A minibinder for a PTS EIIA domain, one side chain after another

We start with a 63-residue, three-helix minibinder that lays its second helix across a PTS EIIA type-2 domain-containing protein from Sphingomonadales. Every structure and every gain or loss in binding here is computed, and none has been checked by experiment.

Target sequence: MLTNLTELTSESVFFDPKIESKDAALLFISECAAREYGLDSTIIADALIERERLGPTGFGGGTAIPHCRSDKITRPCGIFLSLAKAIDYDAVDDLPVDLIFCLISPADDGGAHLRALAEISRMFRNDNNLARLRGAANKDALYAMLNVAEEKDVA

Starting design: SLEEAVARFTREELEQVLELLTVFKAGIEMQMRRLGGRTSQAGKDWHAEVLEEMRILRAELAK

Structure prediction before any mutation:
């Protein structure tokens, strides 16, 4: 579903982590960013929360793209959550969110930021992709779906 | 440069990202109206970033 533009590891993909709110999701994501990408969890949590305060990143269809910038990375980094029970996310269509892709982008590479957003948006707007992700049985299946060099939708 | 990166986007990619940024812009501007002079520097910086990104994307779409 995604190219290797955005860093994603088997340890940054989560199958039904026990998360019941948007704030809990952002804190969980910030802890993952520290563990997997060597980032400061407090700085990432603050940045994600501050971005969410400026308006929702829940774009519809049960999907959200929380995001921030970091000057400690040179390529975009991703963290993916699939929730068995969707949570309130203040999304634009008022639907609860079960699929969350967090994007942390290099502060000095806006092209990489926009390219990563385009890829994640394309993934989340494809109903077949959403059905496959929602049908996954475990983390390994989620990770394989996200990182498999499948034939991408050609733009 | 950002302009150079955006020039390599397909038309579909330009439209998809522009739609996403339009939603982000609307939400940011609503919160800025609610907060007034209490808008944080991070909020002002995100607003400026989104506006500049949208300007560049629209310029590329117009080609």
């Amino acid at each position: 579903m995604l190219t290797n533009l955005t860093e994603l590891t088997s340890e940054s993909v989560f199958f039904d982590p026990k998360i019941e709110s948007k704030d809990a999701a952002l804190l969980f994501i910030s802890e993952c960013a520290a563990r997997e990408y060597g980032l400061d969890s407090t700085i990432i949590a603050d940045a994600l929360i501050e971005r969410e305060r400026l308006g929702p990143t829940g774009f519809g269809g049960g999907t959200a793209i929380p995001h921030c910038r970091s000057d400690k990375i040179t390529r975009p980094c991703g963290i993916f959550l699939s929730l068995a029970k969707a949570i309130d996310y203040d999304a634009v269509d008022d639907l609860p969110v079960d699929l969350i892709f967090c994007l942390i982008s290099p502060a000095d590479d806006g092209g990489a930021h926009l390219r990563a957003l385009a890829e994640i948006s394309r993934m989340f707007r494809n109903d077949n992709n959403l059905a496959r992700l929602r049908g996954a049985a475990n983390k390994d299946a989620l990770y394989a779906m996200l990182n498999v060099a499948e034939e991408k939708d050609v733009a | 440069s950002l302009e150079e990166a955006v020039a390599r986007f397909t038309r579909e990619e330009l439209e998809q990202v522009l739609e996403l940024l339009t939603v982000f812009k609307a939400g940011i501007e609503m919160q800025m109206r609610r907060l007034g002079g209490r808008t944080s520097q991070a909020g002002k910086d995100w607003h400026a970033e989104v506006l500049e990104e949208m300007r560049i994307l629209r310029a590329e779409l117009a080609k």

At one end, binder residues L2, F9 and V17 gather around target L114. Along helix 2, binder E13 and E19 form salt bridges with target R115 and R125, while binder L20, V23 and F24 cover a patch that includes target F59, I65 and H67. Farther on, binder I28, Q31 and W46 meet target L54. Each trial mutates the binder and is compared with the baseline, the best design so far.

Trial 1. With G43F, predicted affinity decreases sharply. This helix 3 glycine only grazes target L54. Phenylalanine rests against that leucine, but binder Q31 loses its hydrogen bond to the backbone of target R53, and binder E49 its salt bridge to target R69. The ring probably needs more room than the site offers.

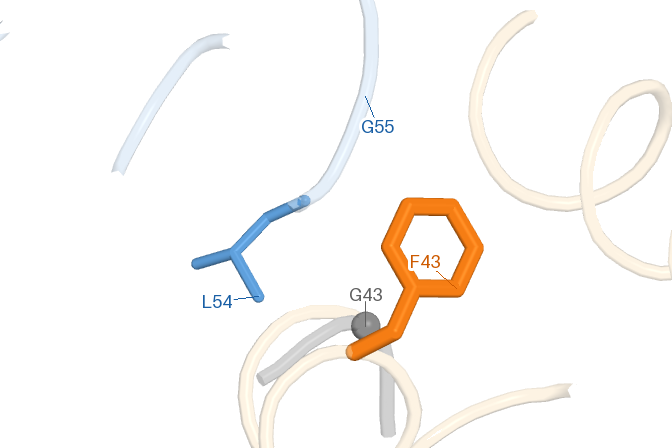
G43F beside target L54 and G55, with the old binder laid onto the new pose, the old side chain gray, the new one orange and target residues blue. Only one of the repeated predictions is pictured each time, with dashes for its possible hydrogen bonds; the text goes by what most predictions agree on, which may be fewer bonds.

Trial 2. L20F+A42V is predicted to bind more weakly. On helix 2, phenylalanine keeps the leucine's contacts with target F59, I65 and L117 and adds H67 and S121. On helix 3, valine skims target E50 and L54 just as alanine does. Crowding at position 20 is plausible, though we cannot separate the two mutations.

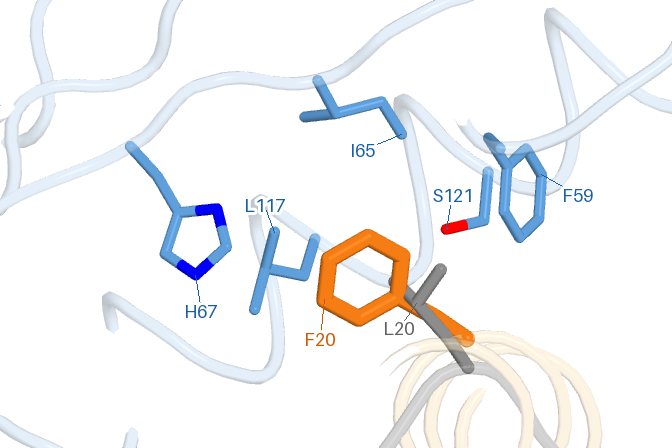
L20F among target F59, I65, H67, L117 and S121.

Trial 3. F9R brings a large decrease in predicted affinity. The phenylalanine, in the loop before helix 2, lies against target L114 and R115. The arginine cannot be placed reliably, so its contacts are unknown. We can only suspect that a positive charge is a poor substitute for a ring beside a leucine and another arginine.

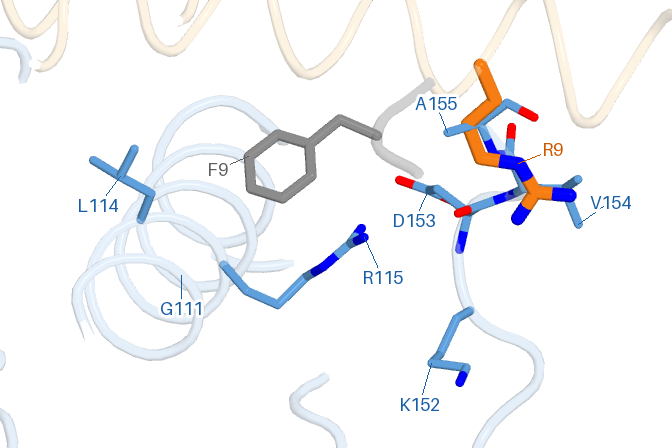
F9R, with the variant laid onto the earlier design's pose, near target residues including G111, L114 and R115.

Trial 4. For F24T, predicted affinity decreases. The helix 2 ring reaches target T57 and H67, whereas threonine merely brushes target F59. Binder I28 also comes away from target L54. The short, polar side chain seems unable to fill the space the ring leaves.

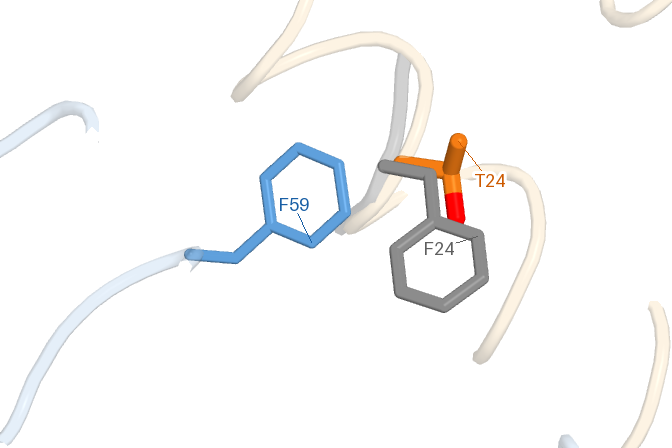
F24T near target F59, with the old binder laid onto the new pose.

Trial 5. F9Q is predicted to bind much more weakly. Glutamine trades the ring's packing against target L114 and R115 for glancing contact with R115 and A118, and binder E13 loses its salt bridge. Since a neutral replacement also fares badly, the missing hydrophobic ring is the likelier common cause here and in trial 3.

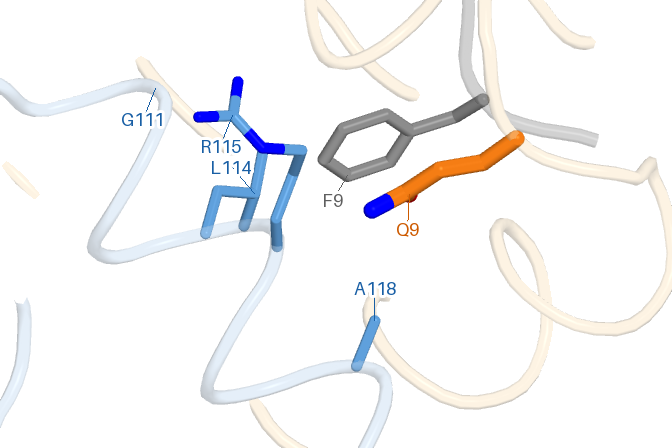
F9Q with target G111, L114, R115 and A118.

Trial 6. With E19Y, predicted affinity increases. On helix 2, a salt bridge to target R125 gives way to tyrosine packing on the same residue. An aromatic face can pair well with arginine, and it may cost less to pull out of water than a carboxylate. E19Y joins the baseline.

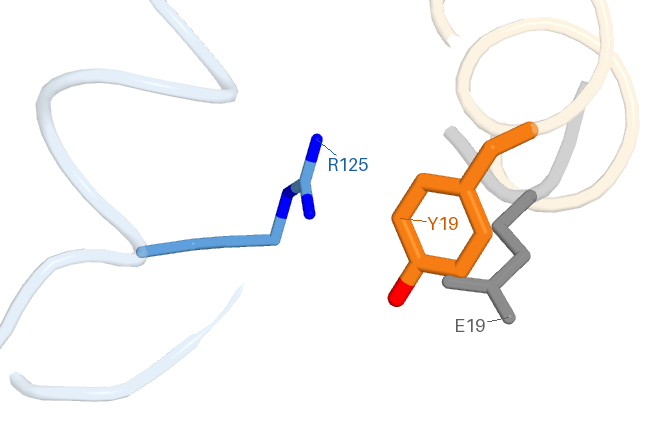
E19Y next to target R125.

Trial 7. Y19D+A42F decreases predicted affinity. Aspartate replaces the tyrosine's packing with a salt bridge to target R125. Phenylalanine settles against target E50, R51 and L54, where alanine hardly reaches, and binder Q31 loses its hydrogen bond. Given trial 6, removing the tyrosine probably contributes, but the bulk at position 42 may too.

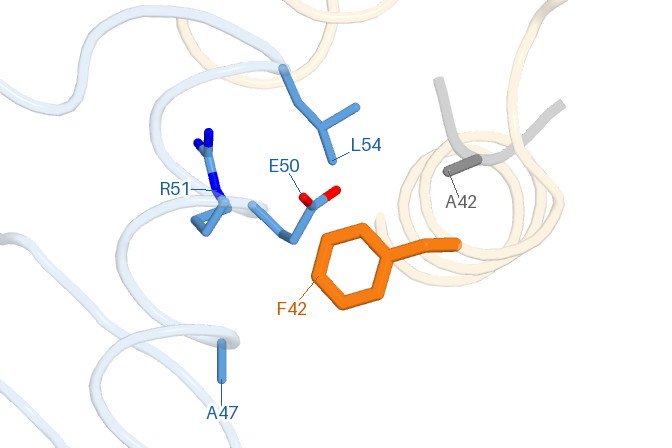
A42F with target A47, E50, R51 and L54.

Trial 8. The I28L variant is predicted to bind more weakly. Both isomers touch target L54 from helix 2, but with leucine, neighbouring binder Q31 loses its hold on target R53 and L54. Moving a single branch point apparently disturbs the next turn of the helix.

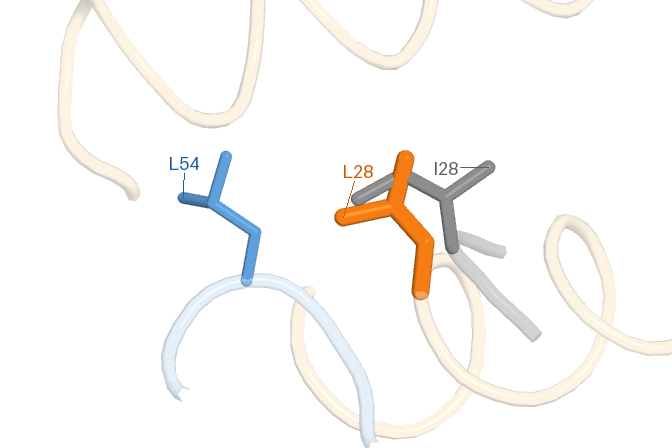
I28L beside target L54.

Trial 9. The E12D variant is predicted to bind more tightly. Either acid at this helix 2 position forms a salt bridge with target R122. The new contacts appear elsewhere: binder E13 packs against target R115, binder A26 meets target V92, and binder R34 pairs with target D90. Perhaps the shorter side chain lets the helix seat better. The baseline now carries E12D+E19Y.

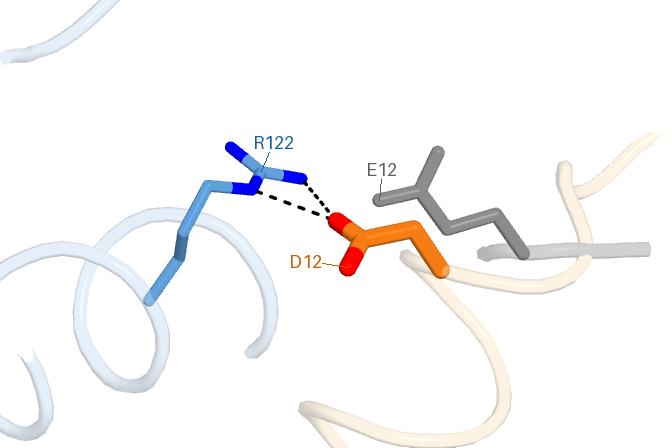
E12D next to target R122.

Trial 10. With E15K+R34Y, predicted affinity decreases steeply. Both sites are on helix 2. The glutamate's faint contact with target R125 disappears, as does the arginine's salt bridge to target D90, and neither replacement finds a stable partner. The broken pair could be responsible, as could a lysine near the target's arginines.

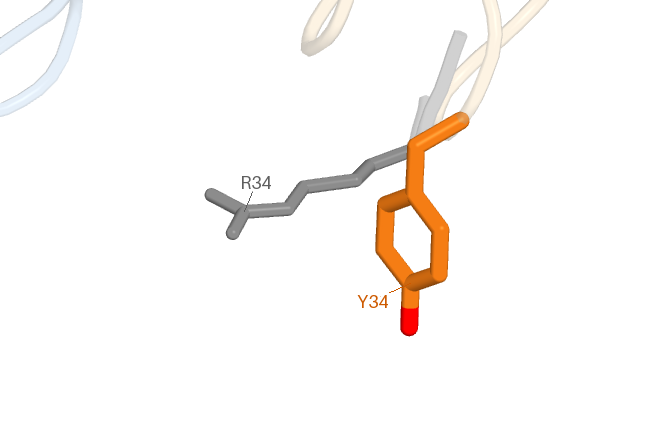
R34Y, with the old binder laid onto the new pose and no target residue close enough to draw.

Trial 11. F24Q+A42Y is predicted to bind far more weakly. Glutamine gives up the ring's contacts with target T57 and H67, instead touching F59 and hydrogen-bonding to R51. Tyrosine adds target E50 to the alanine's contact with L54. Trial 4 suggests that the lost ring explains at least part of the result.

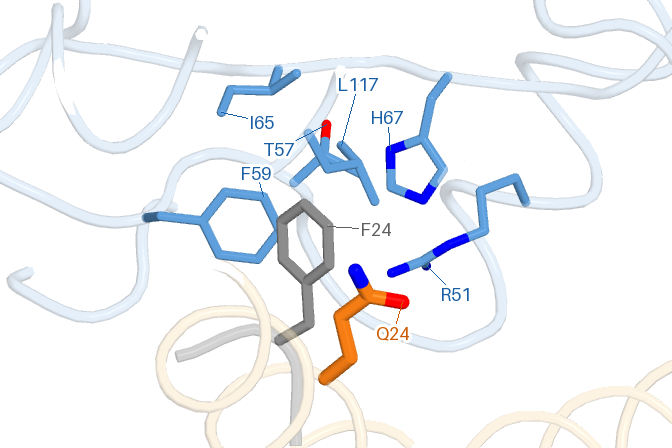
F24Q among target R51, T57, F59, I65, H67 and L117.

Trial 12. Q16T greatly decreases predicted affinity. In the baseline, this helix 2 glutamine lies along target A118, S121 and R122, with hydrogen bonds to S121, R125 and the backbone of R122. Threonine keeps only the A118 contact, and binder Y19 parts from target F59 and R125. Though polar, threonine is presumably too short to sustain this network.

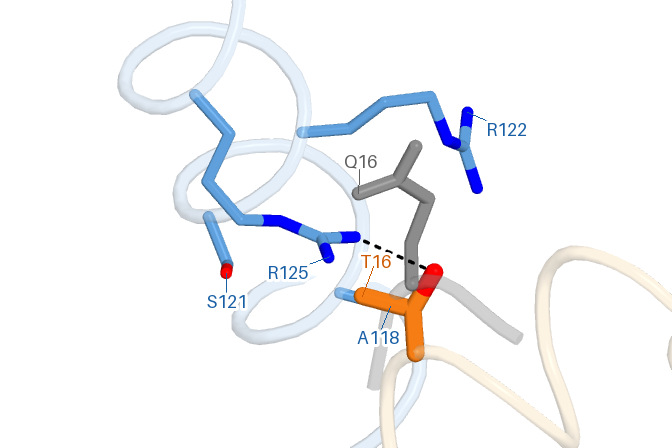
Q16T with target A118, S121, R122 and R125.

Trial 13. For Q16L+A26S, the prediction is much weaker binding. Leucine preserves the glutamine's packing on target A118, S121 and R122 but makes none of its hydrogen bonds. Farther along helix 2, serine loses the alanine's contact with target V92. This fits a need for the glutamine's amide, although A26S may share the blame.

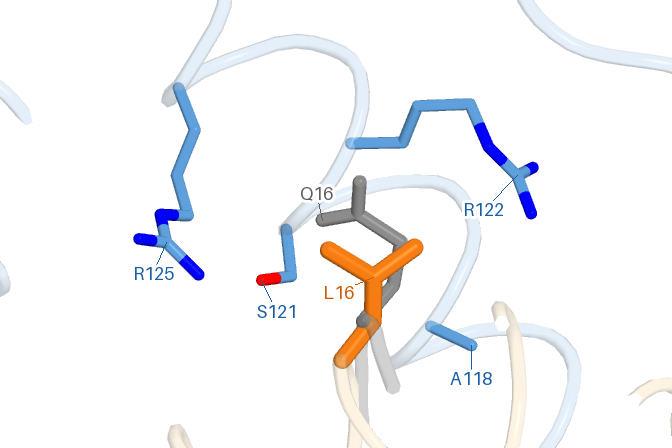
Q16L beside target A118, S121, R122 and R125.

Trial 14. With F9N+F24Y, we see a large decrease in predicted affinity. At position 9, asparagine retains target L114 but loses G111 and R115. At position 24, tyrosine keeps target T57 and H67 and adds a hydrogen bond to the backbone of I65. The earlier loop mutations make F9N the likelier cause, but we never see F24Y alone.

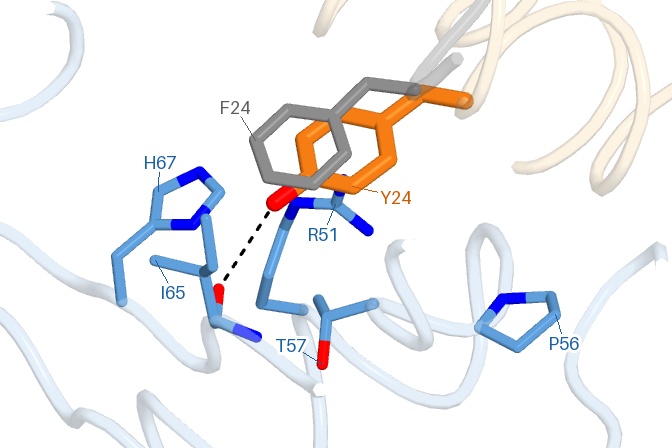
F24Y among target R51, P56, T57, I65 and H67.

Trial 15. Y19I+Q31M is predicted to bind more weakly. Where tyrosine covers target F59 and R125, isoleucine scarcely reaches R125. Methionine, later in helix 2, lies against target L54 and G55 but cannot donate the glutamine's hydrogen bond to the backbone of target R53. Either loss could matter.

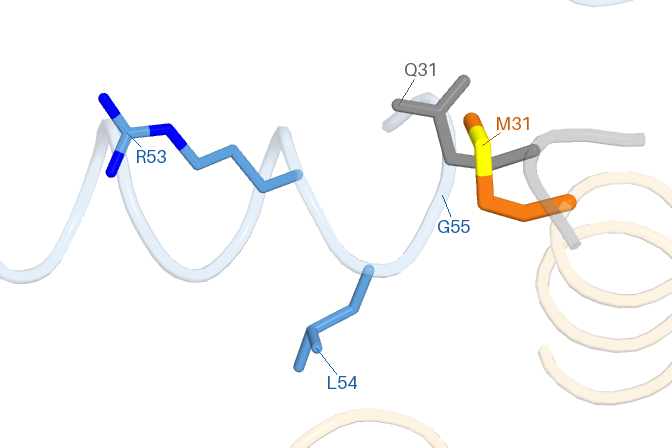
Q31M with target R53, L54 and G55.

Trial 16. L20A+W46L is predicted to bind more tightly. Alanine keeps target L117 while giving up F59 and S121, and on helix 3 leucine touches target R51 and L54 as tryptophan does. Meanwhile, binder V17 gains target L117, and binder F24 gains target I65 and L117. Less bulk may let these residues settle closer, though neither mutation can take sole credit. Both enter the baseline.

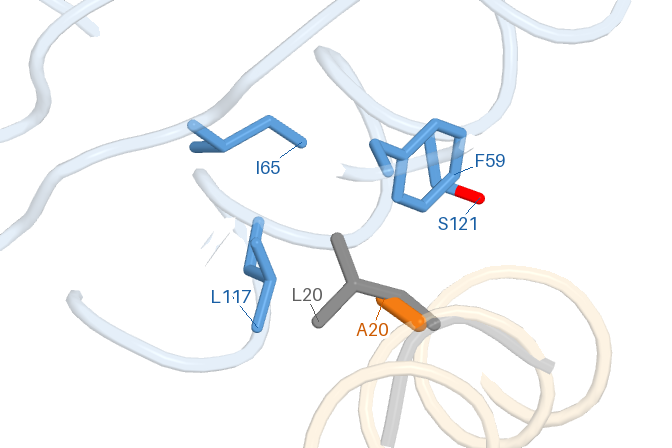
L20A among target F59, I65, L117 and S121.

The best design overall is E12D+E19Y+L20A+W46L, which is predicted to bind much more tightly than the start.

Final sequence: SLEEAVARFTRDELEQVLYALTVFKAGIEMQMRRLGGRTSQAGKDLHAEVLEEMRILRAELAK

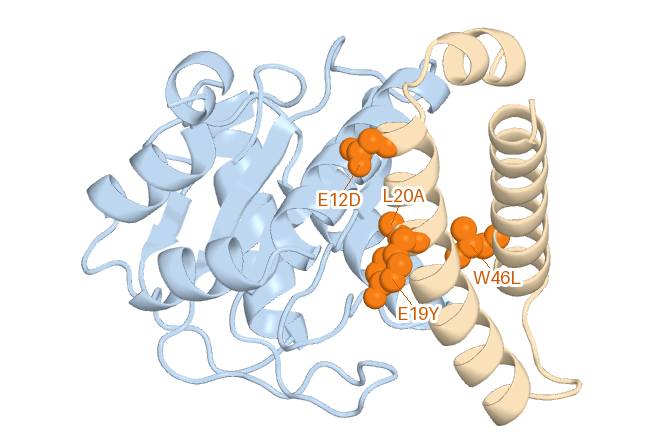
The whole final complex, with the target pale blue, the binder pale orange and the side chains that differ from the start as orange spheres.

So what does this target want from a binder? The predictions favor aromatic rings at three places: binder F9 against target L114 and R115, binder Y19 against target F59 and R125, and binder F24 against target T57, I65 and H67. They favor glutamine at binder position 16, with the reach to hydrogen-bond around target S121, aspartate over glutamate at 12, facing target R122, and isoleucine over leucine at 28. Binder Q31 and R34, which engage target R53 and D90, also look worth keeping, though each is replaced only in paired mutations.

On similarly paired evidence, the predictions favor modest side chains elsewhere on the binder: alanine at 20 with leucine at 46, and no added bulk at 42. They argue against a large ring at 43, polar replacements for the rings at 9 and 24, and shorter or nonpolar residues at 16. Above all, judge a side chain by what happens to its neighbours too, because more contact at one position need not mean higher predicted affinity.